Side-chain swaps in a minibinder against a Paenibacillus MarR family regulator

Target, a MarR family transcriptional regulator from Paenibacillus: MPTLASRFQRSVTLLNRLFGSEIMERLSFQVTGTQMYMLHYIRESGKCRLTELAEKLDVKPSAVTVMIDRLQKAGFVARTNDTADRRVIFVELTADGNDILKKAQQMREEIIGSYLSNFDAEEARIATEVLERMVELAQQSQTK

Starting binder, 66 residues: SEAEDFMMSYVMYRVDKAERNGFDLSDFDDAEAAIILAILRYYARRGNPEAQRKLRLFLRYLRRRR

Predicted starting complex, target first:
Amino acid sequence: MPTLASRFQRSVTLLNRLFGSEIMERLSFQVTGTQMYMLHYIRESGKCRLTELAEKLDVKPSAVTVMIDRLQKAGFVARTNDTADRRVIFVELTADGNDILKKAQQMREEIIGSYLSNFDAEEARIATEVLERMVELAQQSQTK
Amino acid sequence: SEAEDFMMSYVMYRVDKAERNGFDLSDFDDAEAAIILAILRYYARRGNPEAQRKLRLFLRYLRRRR
């Protein structure tokens, strides 16, 4: 018999994957999953050097350059040269780059909300609060 | 961060579709394949069993492309 813990782990893992798949099904003609990953990473880094991005992703600069060119052509990132050293290239999100990440977040909330609506409001609230409490307990053990 | 873990599901969407269809040699160009490989390695090293399985399949696909 699978334990409650193993059933919980499996369910959380599967839900995350299924939600991500559903979001990408709707966005795939606008942006790829690897592009979404890179946009998220650039947003978290802020304005950053292309070489720094390649180092943190553990990928050759040539591959990052190709992908940045595609993101720039799609209007999601801007790149600029450093005025002091023209070999230094900075990248950052445009308004459209931030907007596609916001769109994905909004879609995620809508999809999750639609699944929650299949339950009584009290049932959905309790389930959500249990998950939030588990997050708090896990964060306490990390933060001290 | 936890956001990076959730982002893996977005990356896996097209890899999952390619896997179901048997991986076409034209599914990914070299630049995208390099990024996907790096992401799979990152999560596989951190114990993600889906990433570990996908990494093995993706490496086999890359060898076929040669």
């Amino acid at each position: 018999m699978p334990t409650l813990a193993s059933r919980f782990q499996r369910s959380v893992t599967l839900l995350n994957r299924l939600f991500g798949s559903e979001i990408m099904e709707r966005l795939s003609f606008q942006v790829t999953g690897t592009q979404m990953y890179m946009l998220h990473y650039i947003r978290e880094s802020g304005k950053c050097r292309l070489t720094e991005l390649a180092e943190k992703l553990d990928v050759k600069p040539s591959a990052v350059t190709v992908m940045i060119d595609r993101l720039q052509k799609a209007g999601f990132v801007a790149r600029t040269n450093d005025t002091a050293d023209r070999r230094v290239i900075f990248v950052e999100l445009t308004a459209d780059g931030n907007d596609i990440l916001k769109k994905a977040q909004q879609m995620r909330e809508e999809i999750i909300g639609s699944y929650l609506s299949n339950f009584d409001a009290e049932e959905a609230r309790i389930a959500t609060e249990v998950l939030e409490r588990m997050v708090e307990l896990a964060q306490q053990s990390q933060t001290k | 961060s936890e956001a990076e873990d959730f982002m893996m599901s977005y990356v896996m969407y097209r890899v999952d579709k390619a896997e179901r269809n048997g991986f076409d040699l034209s599914d990914f160009d070299d630049a995208e394949a390099a990024i996907i490989l790096a992401i799979l390695r990152y999560y596989a090293r951190r114990g993600n069993p889906e990433a570990q399985r996908k990494l093995r399949l993706f490496l086999r696909y890359l060898r076929r492309r040669r």

The site is mostly helical. Binder helix 1 lies along the target from Asn16 to Glu25 and also reaches target Met36, Tyr37, His40 and Arg108. Binder helix 2 runs past target Thr34, Tyr37, Val59 and the stretch from Ala63 to Met67. A binder loop approaches target Arg70, and helix 3 approaches target Arg17.

All structures and binding effects here are computed, not measured. Each variant is compared with the parent, the best design up to that point.

1. F6I gives a predicted gain and becomes the parent. In helix 1, binder Phe6 rests against target Asn16, Ile23 and Arg108, whereas the smaller Ile keeps only Arg108. Nearby, binder Met7 picks up target Tyr41 and binder Tyr10 picks up target Gly33. Removing the ring may let the helix settle better, since the contacts at position 6 alone do not explain the gain.

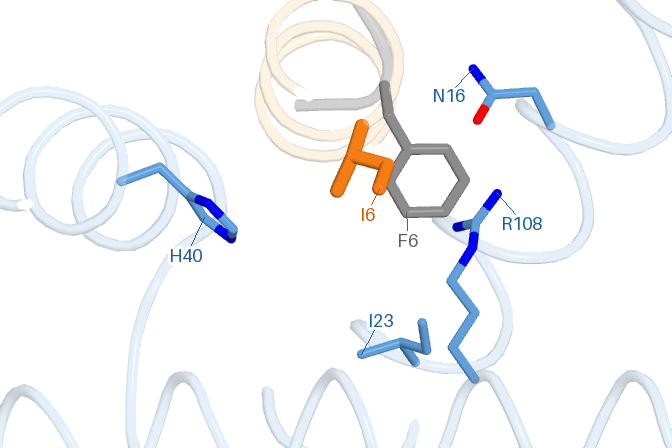
F6I beside target Asn16, Ile23, His40 and Arg108, with the old side chain gray, the new one orange and target residues blue. Here and below, any dashes link polar atoms that lie close in one sampled model; the text counts only contacts that most of the models share.

2. Y13M scores far below the parent and is dropped. Binder Tyr13, in helix 1, covers target Ser21, Met24 and Glu25 and hydrogen bonds to Glu25. Met reaches only Ser21. A flexible chain with neither a flat face nor a hydroxyl seems a poor substitute on this partly polar surface.

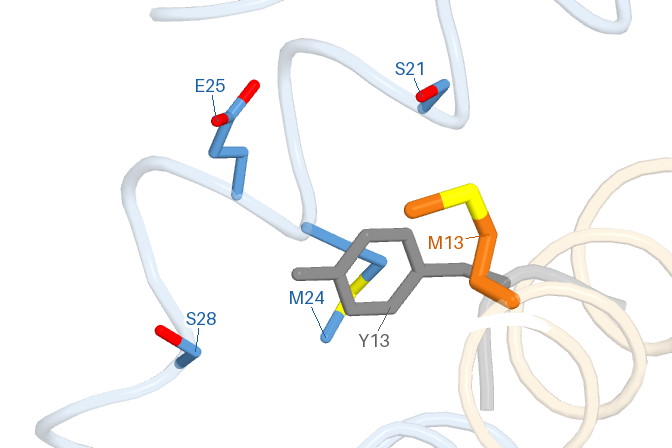
Y13M with target Ser21, Met24, Glu25 and Ser28.

3. E50D leaves the ranking essentially unchanged, so the parent stays. Binder Glu50, in helix 3, lies against target Arg17 and forms a salt bridge with it. The shorter Asp keeps the bridge and gives up the side-by-side packing, apparently at no cost.

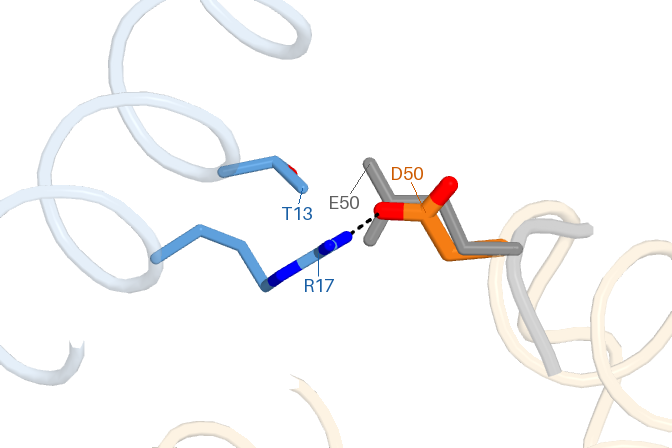
E50D with target Thr13 and Arg17.

4. I36Q scores level with the parent and is not kept. In helix 2, binder Ile36 only grazes target Thr34, while Gln makes fuller contact. Binder Glu32 gains a hydrogen bond to target Thr32, and binder Tyr10 reaches target Ala104. Against that, the contacts gained in variant 1 disappear and binder Ala31 leaves target Ala63. These shifts may simply cancel.

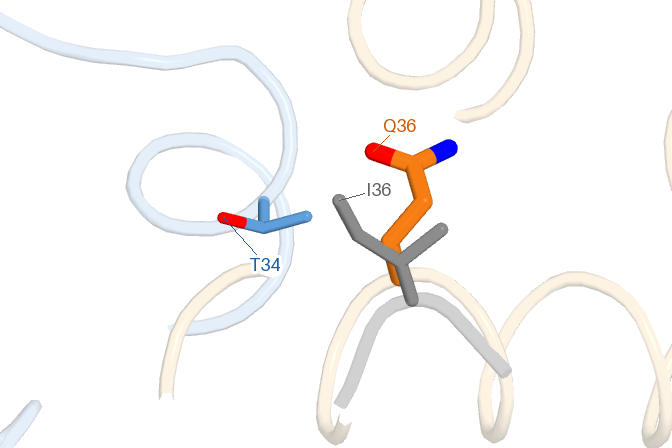
I36Q with target Thr34.

5. Y10E brings a large predicted loss and is discarded. Binder Tyr10 spreads from helix 1 across target Gly20, Ile23, Met24, Gly33, Met36 and His40. Glu holds on to Met24 alone, though it adds a salt bridge to target Arg108. Binder Ile6 loses that arginine, and binder Glu32 loses its hydrogen bond to target Thr34. The new charge pair apparently cannot replace a ring filling a largely nonpolar patch.

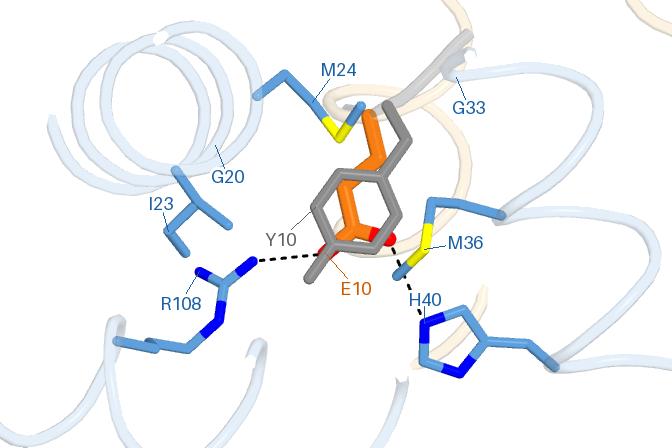
Y10E with target Gly20, Ile23, Met24, Gly33, Met36, His40 and Arg108.

6. E50G makes no appreciable difference to the ranking, and the parent stands. Gly removes the side chain, leaving binder position 50 without any stable hold on the target. Together with variant 3, this suggests that the salt bridge to target Arg17 contributes little. Exposed charge pairs often do, because water competes for both partners.

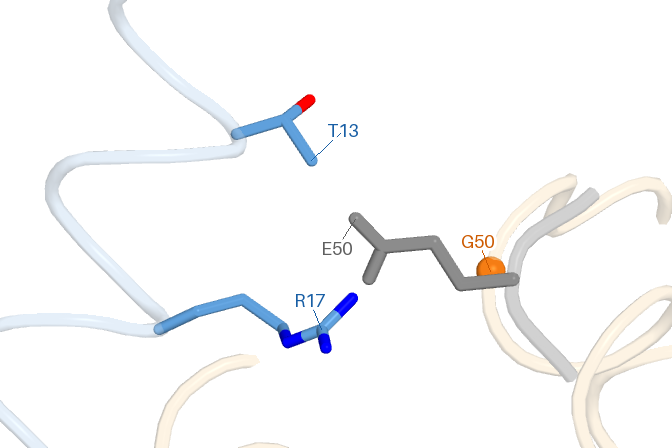
E50G with target Thr13 and Arg17.

7. D5N+D29N+E50N ranks far worse and is dropped. In the parent, binder Asp5 in helix 1 makes a backbone hydrogen bond to target Asn16, Asp29 in the loop pairs with target Arg70, and Glu50 pairs with target Arg17. The swaps turn all these acids into neutral amides, and the variant cannot be placed reliably on the target, so its contacts are unknown. Since position 50 tolerates Gly, suspicion falls on positions 5 and 29, or on the combined loss of negative charge.

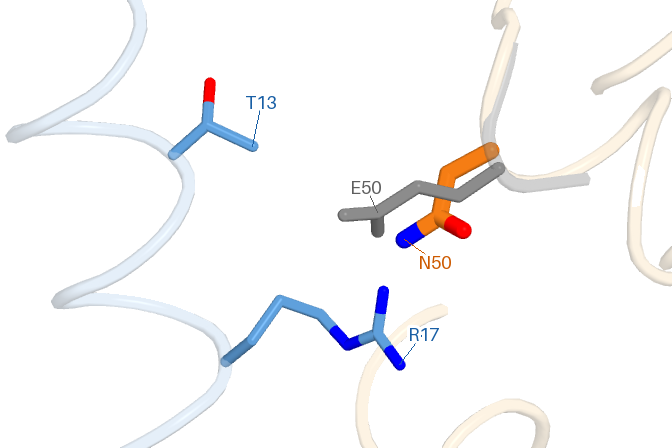
E50N with target Thr13 and Arg17, the variant laid onto the earlier design's pose.

8. D5E+D29S+I39L also scores far below the parent and is set aside. Again the binding arrangement is too uncertain to read. Glu keeps the charge at binder position 5, and Leu keeps position 39 hydrophobic where helix 2 meets target Tyr37. Ser29, however, cannot form a salt bridge with target Arg70. Losing that acid is a plausible cause here and in variant 7, but both also alter Asp5, and neither swap is tested alone.

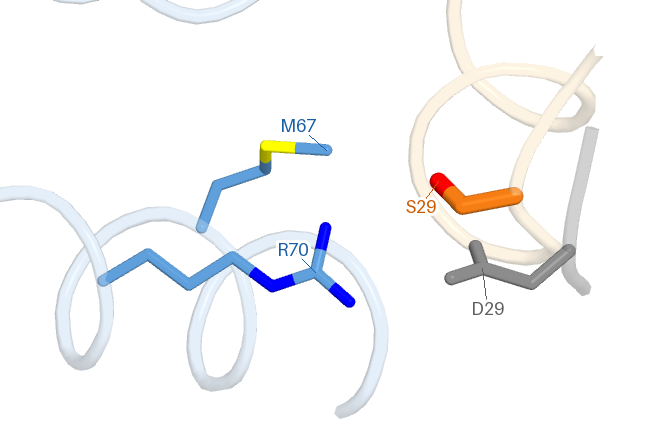
D29S with target Met67 and Arg70.

9. M7E+Y13F+A34L comes out as a predicted loss, so the parent stays. Binder Glu7 remains against target Tyr37 and His40 and hydrogen bonds to His40, but loses the contact Met had with Tyr41. Binder Phe13 covers the same surface as Tyr without bonding to target Glu25. In helix 2, Ala34 only brushes target Val59 and Ala63, while Leu presses against Lys60 and Ala63. Its binder neighbors shift: Ala31 leaves target Met67, and Ile35 trades target Thr34 for Met38. The missing hydroxyl, a charge among aromatic residues or the added bulk could each be responsible.

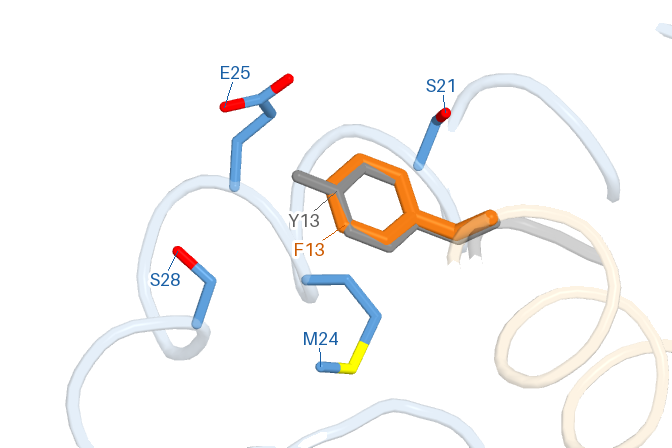
Y13F with target Ser21, Met24, Glu25 and Ser28.

10. R41K ranks about even with the parent and is not carried forward. Neither Arg nor Lys at this helix 2 position engages the target consistently, and the positive charge is preserved. Elsewhere, binder Ile35 gains target Met38 and binder Glu32 loses target Met67, with no evident net effect.

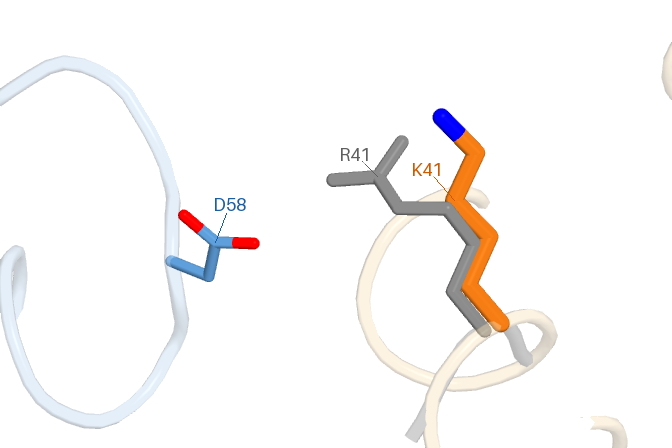
R41K with target Asp58.

11. M8F+R14Q+L25P scores above the parent and replaces it. The clearest change is in helix 1, where binder Arg14 only skims target Thr32, Gly33 and Thr34. Gln hydrogen bonds to the backbone of Gly33 and Thr34 and to the Thr34 side chain. A compact amide suits the start of a target helix, where backbone groups often lack partners. Binder Glu32 meanwhile moves its hydrogen bond from target Thr34 to Thr32, and binder Ala31 leaves target Met67. Binder Phe8, like Met, hardly reaches target Tyr37, and loop position 25 stays off the target, though Pro may stiffen the loop. Gln14 is an attractive explanation, but the credit belongs to the set.

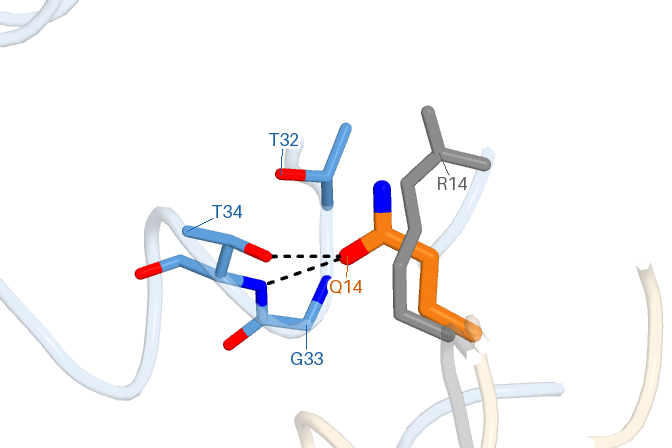
R14Q with target Thr32, Gly33 and Thr34.

12. I36Q, now on the new parent, again yields no predicted change and is not kept. Both Ile and Gln at this binder position sit against target Thr34. Binder Glu32 regains its hydrogen bond to Thr34 while binder Gln14 loses its bond to that side chain, which looks like an even exchange. Binder Ala31 recovers target Met67, and binder Tyr10 loses target Gly33.

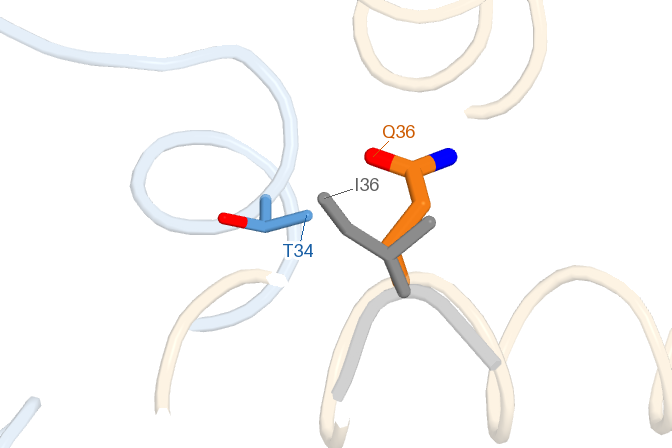
I36Q with target Thr34.

13. Y43H ranks better and becomes the parent. Binder Tyr43, in helix 2, lies against target Tyr37. His keeps that contact and adds a hydrogen bond, while binder Met7 newly reaches target Leu101. The smaller ring, whose nitrogens can donate or accept a hydrogen bond, probably fits the target tyrosine more comfortably.

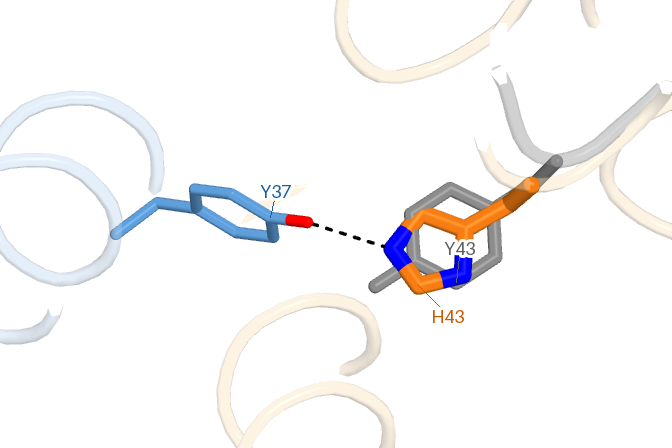
Y43H with target Tyr37.

14. A38E+I39T+H43M falls below the parent and is dropped. All three swaps are in helix 2. Binder Ala38 lightly touches target Leu57, Asp58 and Val59, whereas Glu leans on Val59 and brings its negative charge close to Asp58. Binder Thr39 still meets target Tyr37, with less nonpolar surface than Ile, and binder Met43 loses both the contact and the hydrogen bond to Tyr37. Binder Met7 also leaves target Leu101, and binder Ile36 leaves target Thr34. Repulsion and a looser grip on Tyr37 are both plausible causes.

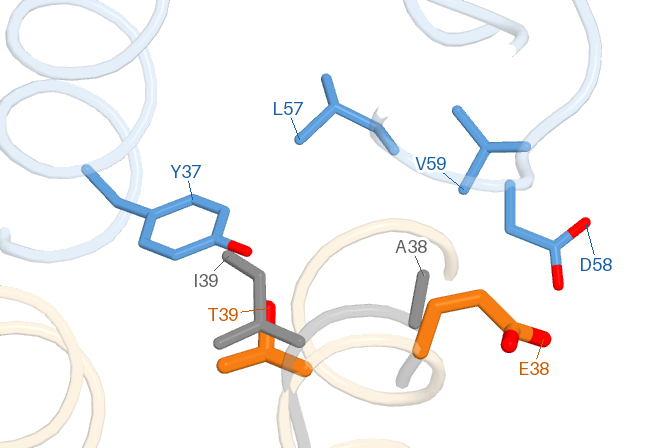
A38E and I39T with target Tyr37, Leu57, Asp58 and Val59.

15. I6M+Y10E+E32D produces a large predicted loss and is discarded. Binder Met6 scarcely reaches target Arg108, which Ile contacts well. Binder Glu10 again pairs with Arg108 and keeps target Gly20 and Met24, but gives up Ile23 and Met36. Binder Asp32 exchanges the hydrogen bond to target Thr32 and packing against Thr34 and Met67 for a hydrogen bond to Thr34 and a salt bridge to Arg70. The hydrogen bonds from binder Asp5 and His43 vanish too. Y10E alone costs heavily in variant 5, so it may account for much of this result.

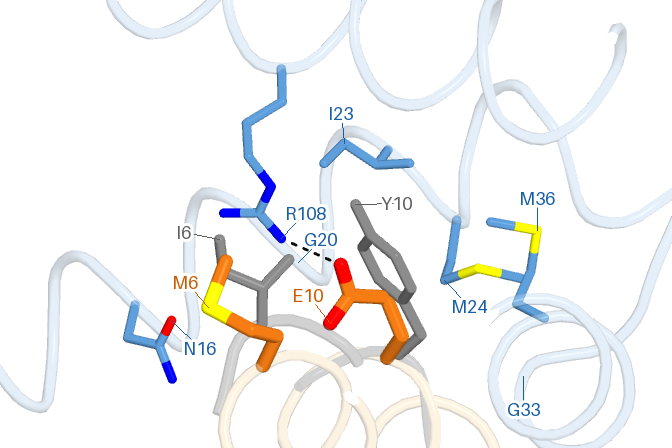
Y10E and I6M with target Asn16, Gly20, Ile23, Met24, Gly33, Met36 and Arg108.

16. F8V ranks worse, and Phe is retained. Either side chain at this helix 1 position only grazes target Tyr37, so direct contact does not explain the loss. Other contacts fade: binder Met7 with target Leu101, binder Ser9 with target Asn16, and binder Ile35 with target Met38. Val is smaller and less favorable in helices, and may support the binder's interface residues less well.

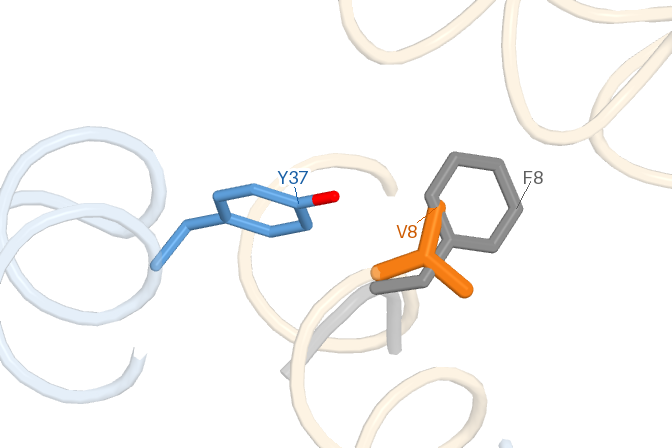
F8V with target Tyr37.

The best design is variant 13, which carries F6I+M8F+R14Q+L25P+Y43H. It ranks far better than the start, and its interface is predicted with confidence.

Final binder: SEAEDIMFSYVMYQVDKAERNGFDPSDFDDAEAAIILAILRYHARRGNPEAQRKLRLFLRYLRRRR

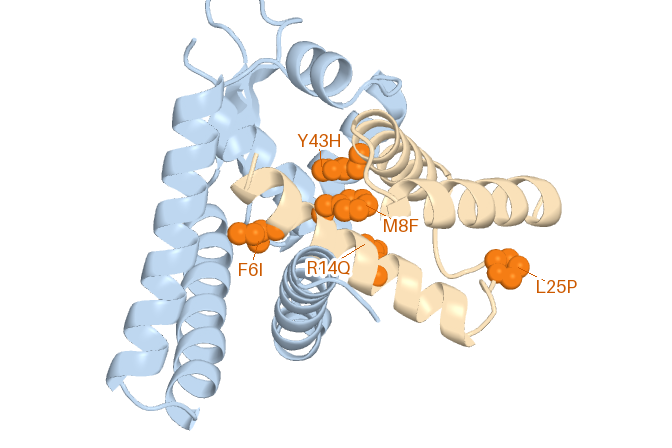
The final complex, with the target pale blue, the binder pale orange and side chains that differ from the start as orange spheres.

The predictions favor two tyrosines on binder helix 1: Tyr10 over the nonpolar patch of target Gly20, Ile23, Met24 and Met36, and Tyr13 across target Ser21, Met24 and Glu25, with its hydroxyl bonded to Glu25. They prefer Ile to Phe at binder position 6, beside target Arg108, and Phe to Val at position 8. Around target Tyr37, the best design places hydrophobic Met7, Val11 and Ile39, with His43 as a small hydrogen-bonding ring. Around target Thr32 to Thr34, it uses polar Gln14 and Glu32, with Ile35 packing alongside. Gln14 is supported only as part of a combined change, as is the case for keeping Asp5 and the Asp29 salt bridge to target Arg70.

Binder positions 36, 41 and 50 tolerate the swaps tried. The predictions argue most clearly against trading the ring at position 10 for a salt bridge or the ring at position 13 for a flexible chain. More tentatively, they disfavor removing the acid facing target Arg70 or placing one next to target Asp58.